Biochemist: The target is a PIN domain-containing protein from Actinomycetes: MRNVIFLDTSVVCNIIPVPGLDQNSEEIKLEMANQMKSGTDFILPITTVIETGNHIAQVPNGDLRRTTAERFRSTLQMVIEGKAPWILHDIPWDKDFLMRFLAGAGTGSTYVEHATSQVGAGDLCILTEREQYADRTGINAGIWTLDRGLDAYNL

Our starting nanobody, numbered sequentially, is: QVQLQESGGGLVQPGGSLRLSCAASGRDSSLNALSWFRQAPGKEREFVAVAIKFPEITFYADSVQGRFTVSRDDAKNTVYLQMNSLKPEDTAVYYCAIIPFTGSRRRAEYWGQGTQVTVSA

The predicted pose of the binder on its target:
């Protein structure tokens, strides 16, 4: 049985690590190692890349900002080359994606209801990608997050 | 073109320690996941440990967890395996290799020639 987990920004920030967002780095790296031993595949969503990049750009110390960006670049390059344990999920940004996003990605609440309750669009995009992944593959992937709001949708 | 050369094997008593080295050459991106495998006589080659650079992750086979430590010196393109609390069942030829993360089959590549570790009273 193949196990698949979507990585959110809170997890990736701990792994790079991003200064100021890395307080659980040792724990998160250990858990990733354990999941890899069990044969888990990790999916890196585009919204996680965007949000991690935004956090890096806000690191106050210029030297740390530069070296953190370099580590992130190197990690993404290894993902591109198939030499890191994270997988790209080629999801078209199209009508079907936006229709699922607006309908709430199968959560029972619409985008408007989620936004009204202060749930971020990035979180809903991850849920939308997971819904499309399940439709394409039949696999109900997990979401690995430190955010309790997003964690509520891990079946 | 990746080339790997192991060294540091030898004879040691149970409970002893050894440190293996693997000198690597190749493009930096080809050396992202440097690993150790071992093969005891008459047995299949088995995974021991891996040190991934980007993202920075290490992990170990259950049989060596807590006793072995893998580390890298990227300036020298070298990976090390520190083996403590050695047991007779650790006796094997130890190989350095690269683990790709593509495809459904995880076949290690670019094997070194191996270095013998013998643990006996």
């Amino acid at each position: 049985m193949r196990n698949v987990i979507f990585l959110d920004t809170s997890v990736v920030c701990n792994i790079i690590p991003v200064p100021g967002l890395d307080q659980n780095s040792e724990e998160i790296k250990l858990e990733m190692a354990n999941q890899m031993k069990s044969g888990t595949d990790f999916i890196l969503p585009i919204t996680t890349v965007i949000e991690t990049g935004n956090h890096i750009a806000q690191v106050p110390n210029g030297d740390l900002r530069r070296t953190t960006a370099e580590r992130f670049r190197s990690t993404l390059q290894m993902v591109i080359e198939g030499k890191a344990p994270w997988i790209l999920h080629d999801i078209p940004w199209d009508k079907d994606f936006l229709m699922r996003f607006l309908a709430g990605a199968g959560t029972g609440s619409t985008y408007v209801e989620h936004a009204t309750s202060q749930v971020g669009a990035g979180d809903l995009c991850i849920l939308t990608e997971r819904e499309q992944y399940a439709d394409r593959t039949g696999i109900n992937a997990g979401i690995w997050t430190l955010d309790r709001g997003l964690d509520a949708y891990n079946l | 073109q990746v080339q790997l050369q192991e060294s540091g094997g030898g004879l040691v008593q149970p409970g002893g320690s050894l440190r293996l080295s693997c000198a690597a050459s190749g493009r930096d991106s080809s050396l992202n996941a440097l690993s150790w495998f071992r093969q005891a006589p008459g047995k299949e080659r088995e995974f021991v440990a891996v040190a991934i650079k980007f993202p920075e992750i290490t992990f170990y086979a259950d049989s060596v967890q807590g006793r072995f430590t893998v580390s890298r010196d990227d300036a020298k393109n070298t990976v090390y395996l520190q083996m403590n609390s050695l047991k007779p069942e650790d006796t094997a030829v130890y190989y350095c290799a690269i683990i790709p993360f593509t495809g459904s089959r995880r076949r290690a590549e670019y094997w070194g020639q191996g270095t013998q570790v013998t643990v006996s009273a």

How does it sit?

Structural biologist: Its CDR2, including Phe54, Pro55 and Phe59, lies across the target's helices, while CDR3's Phe101 rests on the target's Gly82–Pro85 loop. All structures and binding effects here are computed, not measured. Each design is compared with the best so far, the parent.

Biochemist: Can a design with arginine in place of Pro100 out-bind the start?

Structural biologist: Yes, it's predicted to, and becomes the parent. The CDR3 proline made no steady contact, whereas arginine lies against the target's Lys83. The added packing may outweigh their like charges.

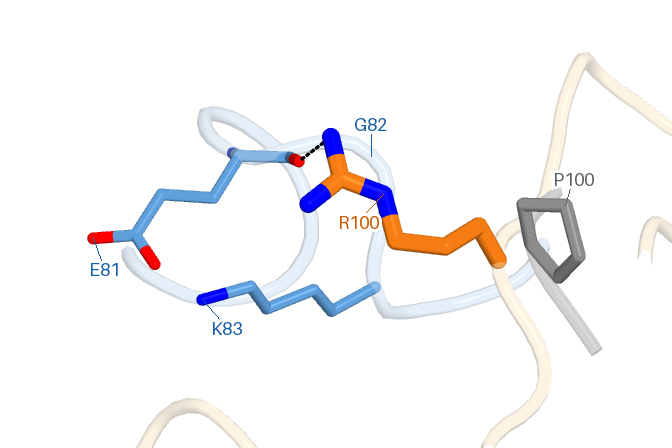
Arginine (orange) in place of Pro100 (gray), with target Glu81, Gly82 and Lys83 (blue). Dashes in these pictures mark polar contacts in a single prediction; some don't hold up in repeat predictions, and the text doesn't count them.

Biochemist: How would you classify aspartate in place of Ser30?

Structural biologist: Neutral, by prediction, so the parent stays. The CDR1 serine grazed the target's Lys83, and aspartate forms a salt bridge with it, perhaps offset by contacts lost elsewhere.

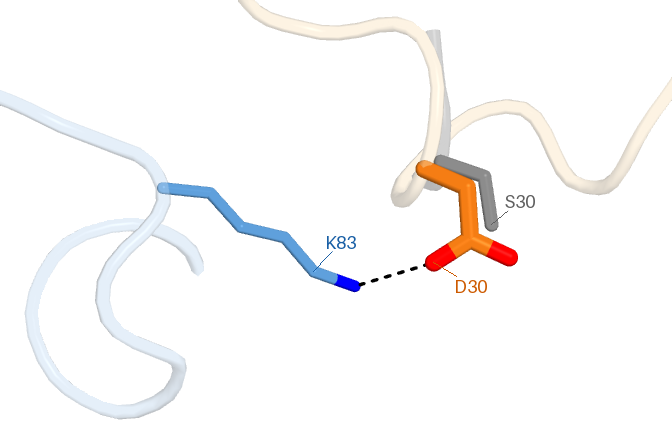
Aspartate in place of Ser30, with target Lys83.

Biochemist: Lysine in place of Asn32, alanine in place of Pro55 and glutamine in place of Ser104 would impair recognition. True?

Structural biologist: True, severely, in the prediction. The pose shifts. Lysine pairs with the target's Glu81, but alanine loses proline's packing on target Ile15, Thr75 and Trp86, and glutamine loses serine's hydrogen bonds to target Gly39 and Asp41.

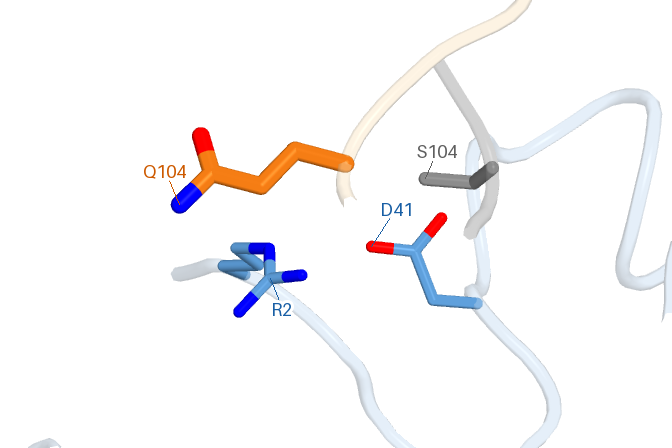
Glutamine in place of Ser104, with target Arg2 and Asp41, the parent overlaid on the new pose.

Biochemist: Assume alanine in place of Phe101. Is binding predicted to drop?

Structural biologist: Yes. Phenylalanine covers the target's Lys83, Ala84 and Pro85, and its backbone hydrogen-bonds to Gly82. Alanine loses that bond and seems too small to cover the loop.

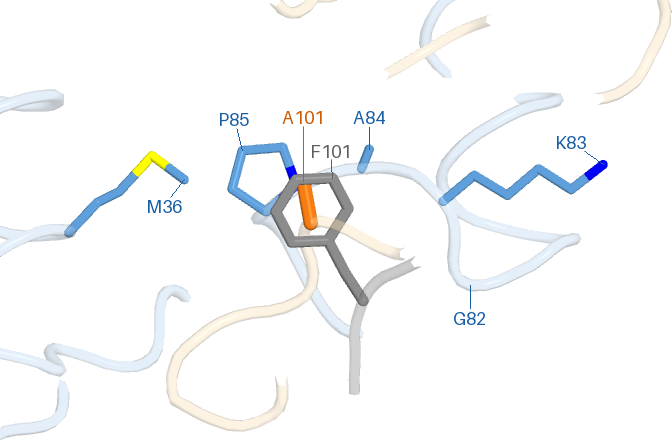
Alanine in place of Phe101, with target Met36 and Gly82–Pro85.

Biochemist: What's the likely effect of arginine in place of Ser29, leucine in place of Ile52 and valine in place of Ser104?

Structural biologist: A predicted loss. Leucine adds packing on the target's Met36, but arginine gives up serine's contacts with target Met78 and Lys83. Valine, lacking a hydroxyl, loses the bonds to target Gly39 and Asp41.

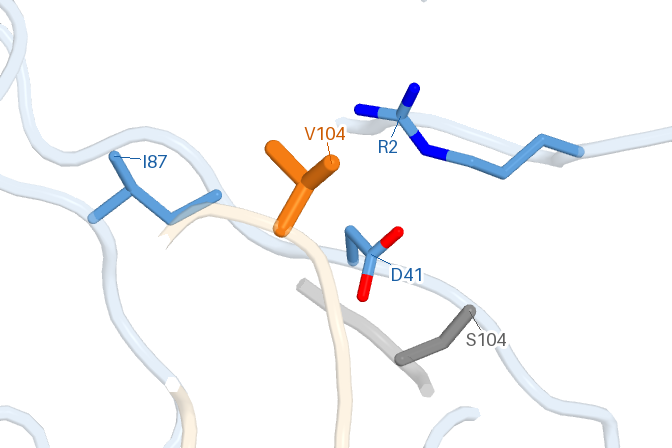
Valine in place of Ser104, with target Arg2, Asp41 and Ile87, the parent overlaid on the new pose.

Biochemist: Can glycine in place of Phe101 beat the parent?

Structural biologist: No, it's predicted to fall short. The backbone bond to the target's Gly82 survives, but the loop packing disappears, suggesting that the side chain itself matters.

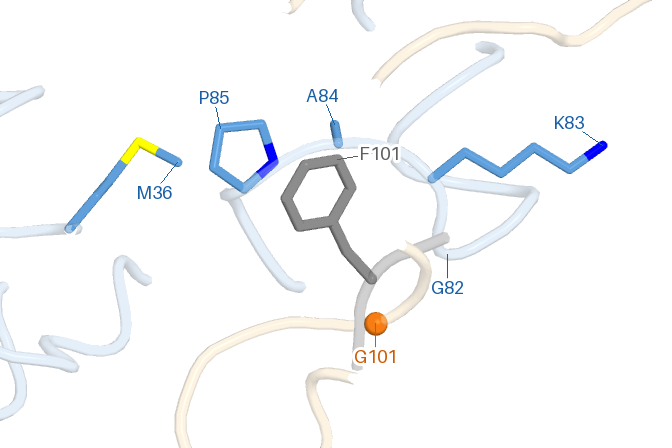
Glycine in place of Phe101, with target Met36 and Gly82–Pro85.

Biochemist: Is leucine in place of Phe54 enhancing, neutral or detrimental?

Structural biologist: Neutral, as modelled, so it isn't kept. Both side chains pack on the target's helical Arg71, Ser74 and Thr75, so this patch apparently doesn't require a ring.

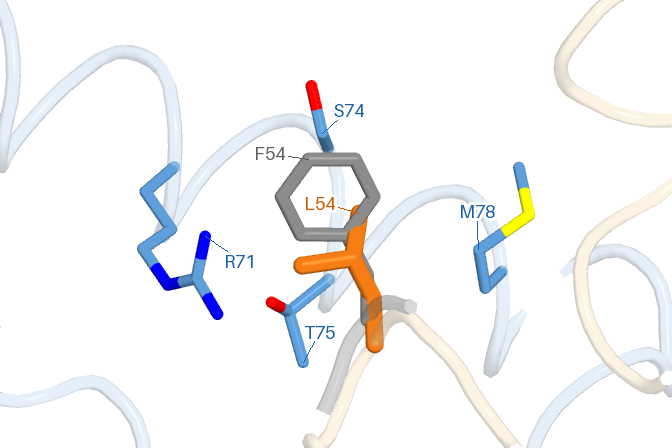
Leucine in place of Phe54, with target Arg71, Ser74, Thr75 and Met78.

Biochemist: Would recognition suffer with threonine in place of Glu56 and arginine in place of both Phe59 and Ser104?

Structural biologist: Yes, greatly, by prediction. No reliable pose emerges, so the new contacts are unknown. The substitutions remove glutamate's salt bridge to the target's Lys29, phenylalanine's packing on target Ala33, Met36 and Lys37, and serine's hydroxyl.

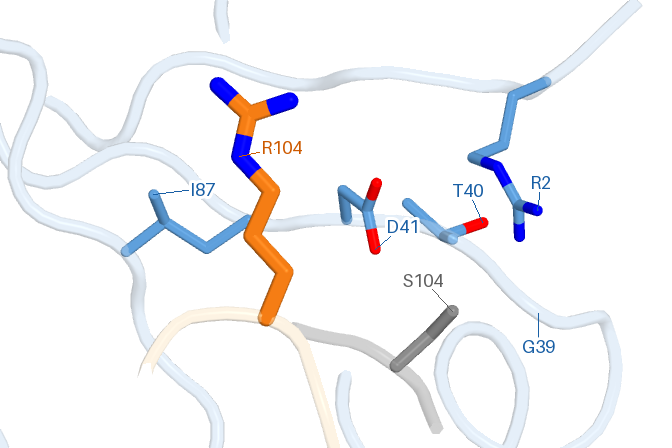
Arginine in place of Ser104, overlaid on the parent's pose, with target Arg2, Gly39–Asp41 and Ile87.

Biochemist: Suppose glutamine in place of both Ser30 and Pro55, and isoleucine in place of Phe101. Does predicted binding drop?

Structural biologist: It does. Gln30 makes no steady contact. Gln55 hydrogen-bonds to the target's Lys29 but leaves Thr75 and Trp86, and isoleucine retains only Pro85 of the target loop. Reduced packing is a plausible cause.

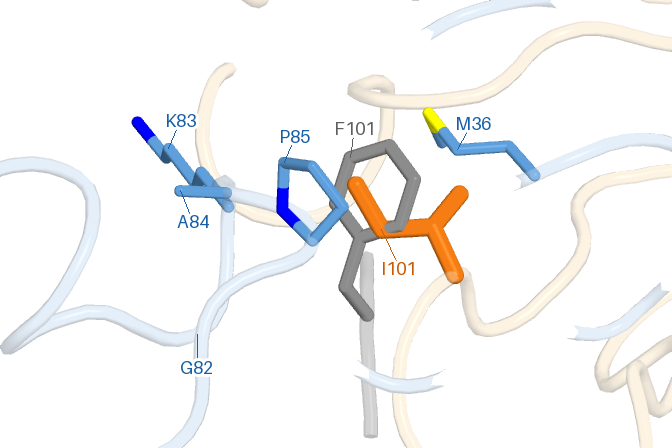
Isoleucine in place of Phe101, with target Met36 and Gly82–Pro85.

Biochemist: What should we expect from isoleucine in place of Thr58, phenylalanine in place of Gly103 and arginine in place of Ser104?

Structural biologist: Weaker predicted binding. Position 58 stays peripheral, and phenylalanine gains packing on the target's Ile87. Arginine, though, trades serine's hydrogen bonds for possible repulsion from the target's Arg2.

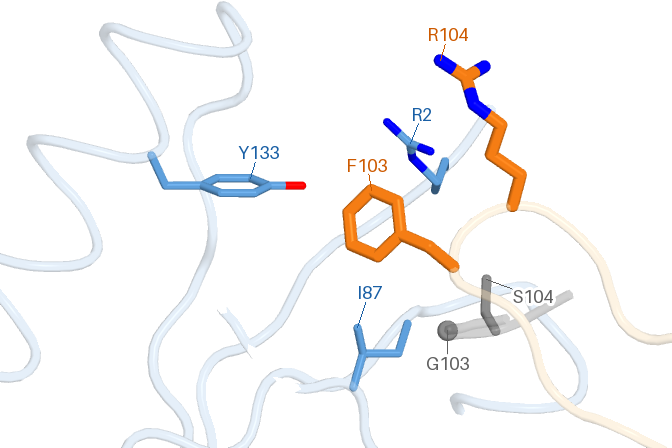
Arginine in place of Ser104 and phenylalanine in place of Gly103, with target Arg2, Ile87 and Tyr133, the parent overlaid on the new pose.

Biochemist: Can glycine in place of Ser29, tyrosine in place of Phe54 and leucine in place of Arg106 out-bind the parent?

Structural biologist: Yes, by prediction, and all three carry into the new parent. Tyrosine keeps phenylalanine's contacts, while glycine and leucine make no steady ones. The binder's Ser104 shifts from the target's Gly39 to Met36 and the Thr40 backbone. These contacts don't clearly explain the gain, and no single substitution can be credited.

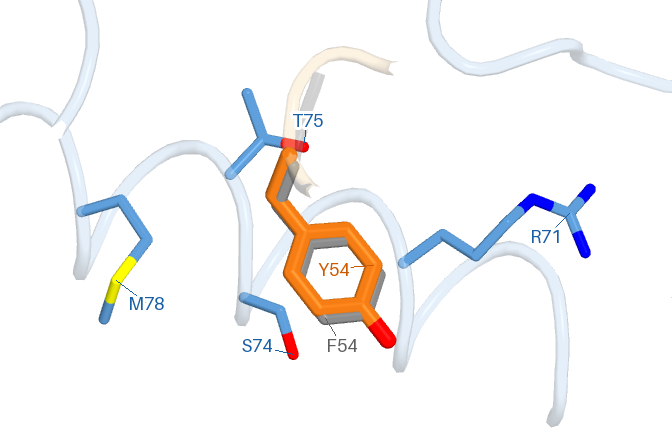
Tyrosine in place of Phe54, with target Arg71, Ser74, Thr75 and Met78.

Biochemist: How would you class glycine in place of both Phe101 and Ser104, with alanine in place of Gly103?

Structural biologist: Strongly detrimental, as computed. Alanine packs on the target's Asp41 and Ile87, but the glycines give up the hold on the target's Gly82–Pro85 loop and the bonds to Thr40 and Asp41, probably loosening CDR3.

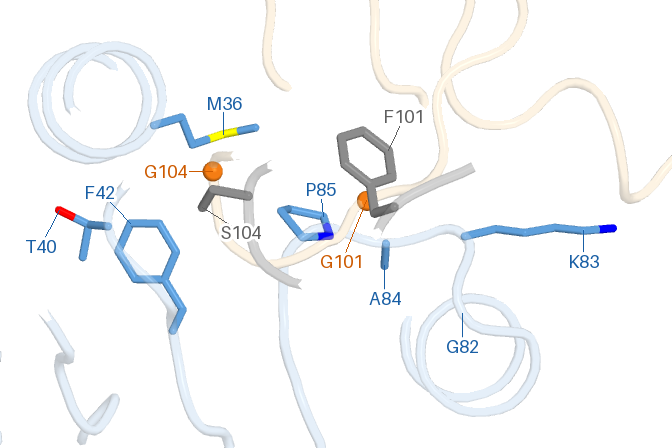
Glycine in place of Phe101 and Ser104, with target Met36, Thr40, Phe42 and Gly82–Pro85.

Biochemist: Glycine in place of Ser30 and leucine in place of both Phe59 and Phe101 would impair recognition. True?

Structural biologist: True, in the prediction. Position 30 remains marginal and Leu59 keeps the ring's partners. Leu101 loses the target's Pro85 and the Gly82 bond, making it the likeliest cause.

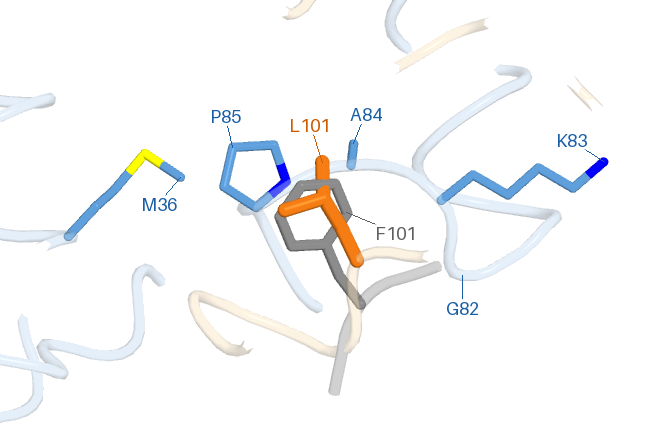
Leucine in place of Phe101, with target Met36 and Gly82–Pro85.

Biochemist: Assume phenylalanine in place of Tyr54, alanine in place of Pro55 and aspartate in place of Thr58. Is binding predicted to fall?

Structural biologist: Yes, sharply. Alanine largely vacates proline's site, and phenylalanine moves toward it, onto the target's Pro85 and Trp86. Aspartate stays peripheral, while the binder's Glu56 loses its salt bridge. Proline may be what holds CDR2 in shape.

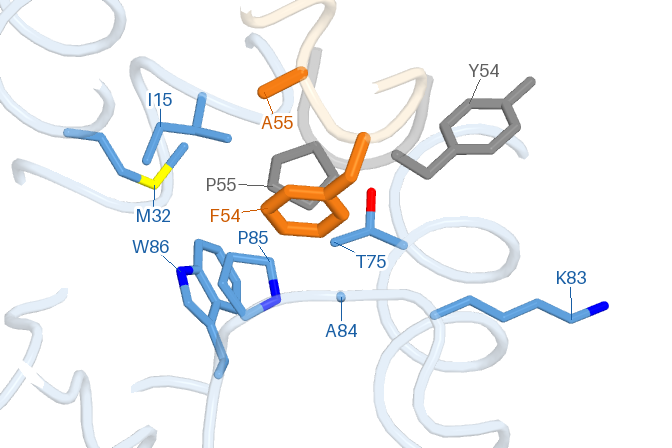
Phenylalanine in place of Tyr54 and alanine in place of Pro55, with target Ile15, Met32, Thr75 and Lys83–Trp86.

Biochemist: What's the likely effect of histidine in place of Asn32, tyrosine in place of Ala33 and leucine in place of Ile52?

Structural biologist: A predicted loss. Histidine gives up asparagine's packing on the target's Met78 and its bond to the Lys83 backbone. Tyrosine reaches both residues, apparently without compensating, and leucine keeps the contact with target Pro85.

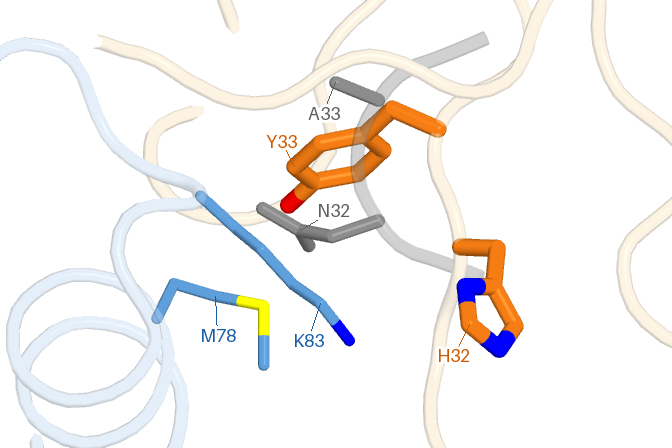
Histidine in place of Asn32 and tyrosine in place of Ala33, with target Met78 and Lys83, the parent overlaid on the new pose.

Biochemist: Can phenylalanine in place of Tyr54, aspartate in place of Glu56 and arginine in place of Gly103 beat the parent?

Structural biologist: No, a tie is predicted, so the parent stays. Phenylalanine keeps the helix packing and aspartate the bridge to target Lys29. Arginine adds bonds to target Asp41 and Tyr133 but approaches the positive Arg2, so the effects may cancel.

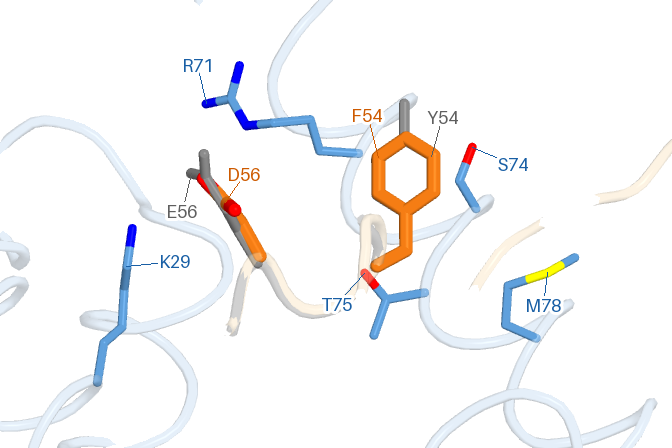
Phenylalanine in place of Tyr54 and aspartate in place of Glu56, with target Lys29, Arg71, Ser74, Thr75 and Met78.

Biochemist: Is methionine in place of Phe101 enhancing, neutral or detrimental?

Structural biologist: Detrimental, by prediction. Methionine keeps the same partners in the target loop, so contacts don't explain it. A flat, rigid ring may fit better than a flexible chain.

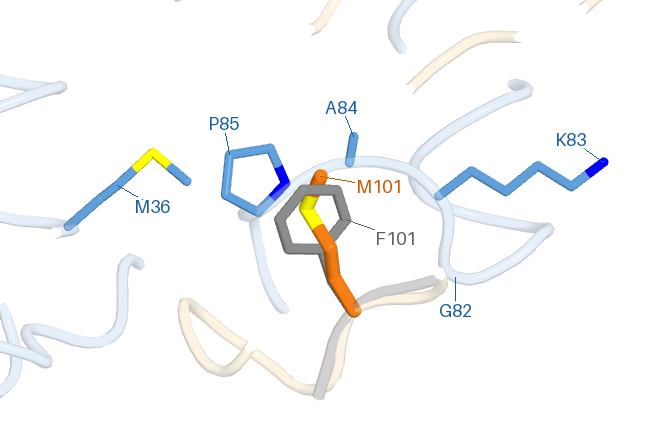
Methionine in place of Phe101, with target Met36 and Gly82–Pro85.

Biochemist: Would recognition suffer with valine in place of both Tyr54 and Arg100, and aspartate in place of Ser104?

Structural biologist: Yes, the predicted loss is large. Val54 leaves the target's Arg71 and Ser74, and Val100 loses the bond arginine makes in this parent to the target's Glu81 backbone. Aspartate abandons serine's bonds, perhaps repelled by the target's Asp41.

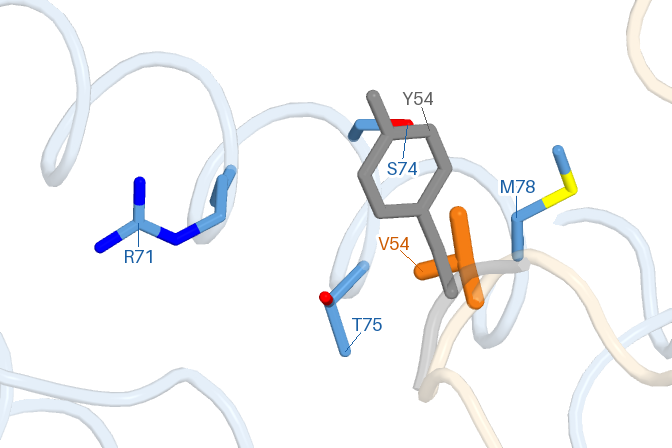
Valine in place of Tyr54, with target Arg71, Ser74, Thr75 and Met78.

Biochemist: Which design is best overall?

Structural biologist: The one with Gly29, Tyr54, Arg100 and Leu106, predicted to bind far better than the start, with a confidently modelled interface: QVQLQESGGGLVQPGGSLRLSCAASGRDGSLNALSWFRQAPGKEREFVAVAIKYPEITFYADSVQGRFTVSRDDAKNTVYLQMNSLKPEDTAVYYCAIIRFTGSRLRAEYWGQGTQVTVSA

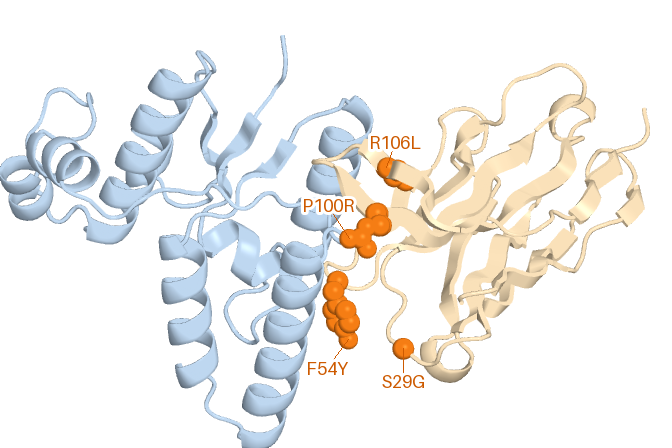
The final complex, target pale blue and binder pale orange, with side chains that differ from the start as orange spheres.

Biochemist: What does this target want from a binder?

Structural biologist: In CDR3, the predictions favor phenylalanine at 101 over the target's Gly82–Pro85 loop, arginine at 100 beside it, and a small hydrogen-bonding serine at 104. In CDR2, they favor a sizeable packing residue at 54, proline at 55, an acid at 56 facing target Lys29, and hydrophobic side chains at 57 and 59 along the helix. The binder's Asn32, Tyr60 and Asp62 supply polar anchors.

They argue against smaller or nonaromatic residues at 101, and against replacing Pro55 or Ser104, though those two change only alongside other substitutions. Extra salt bridges at the edge bring no predicted gain here.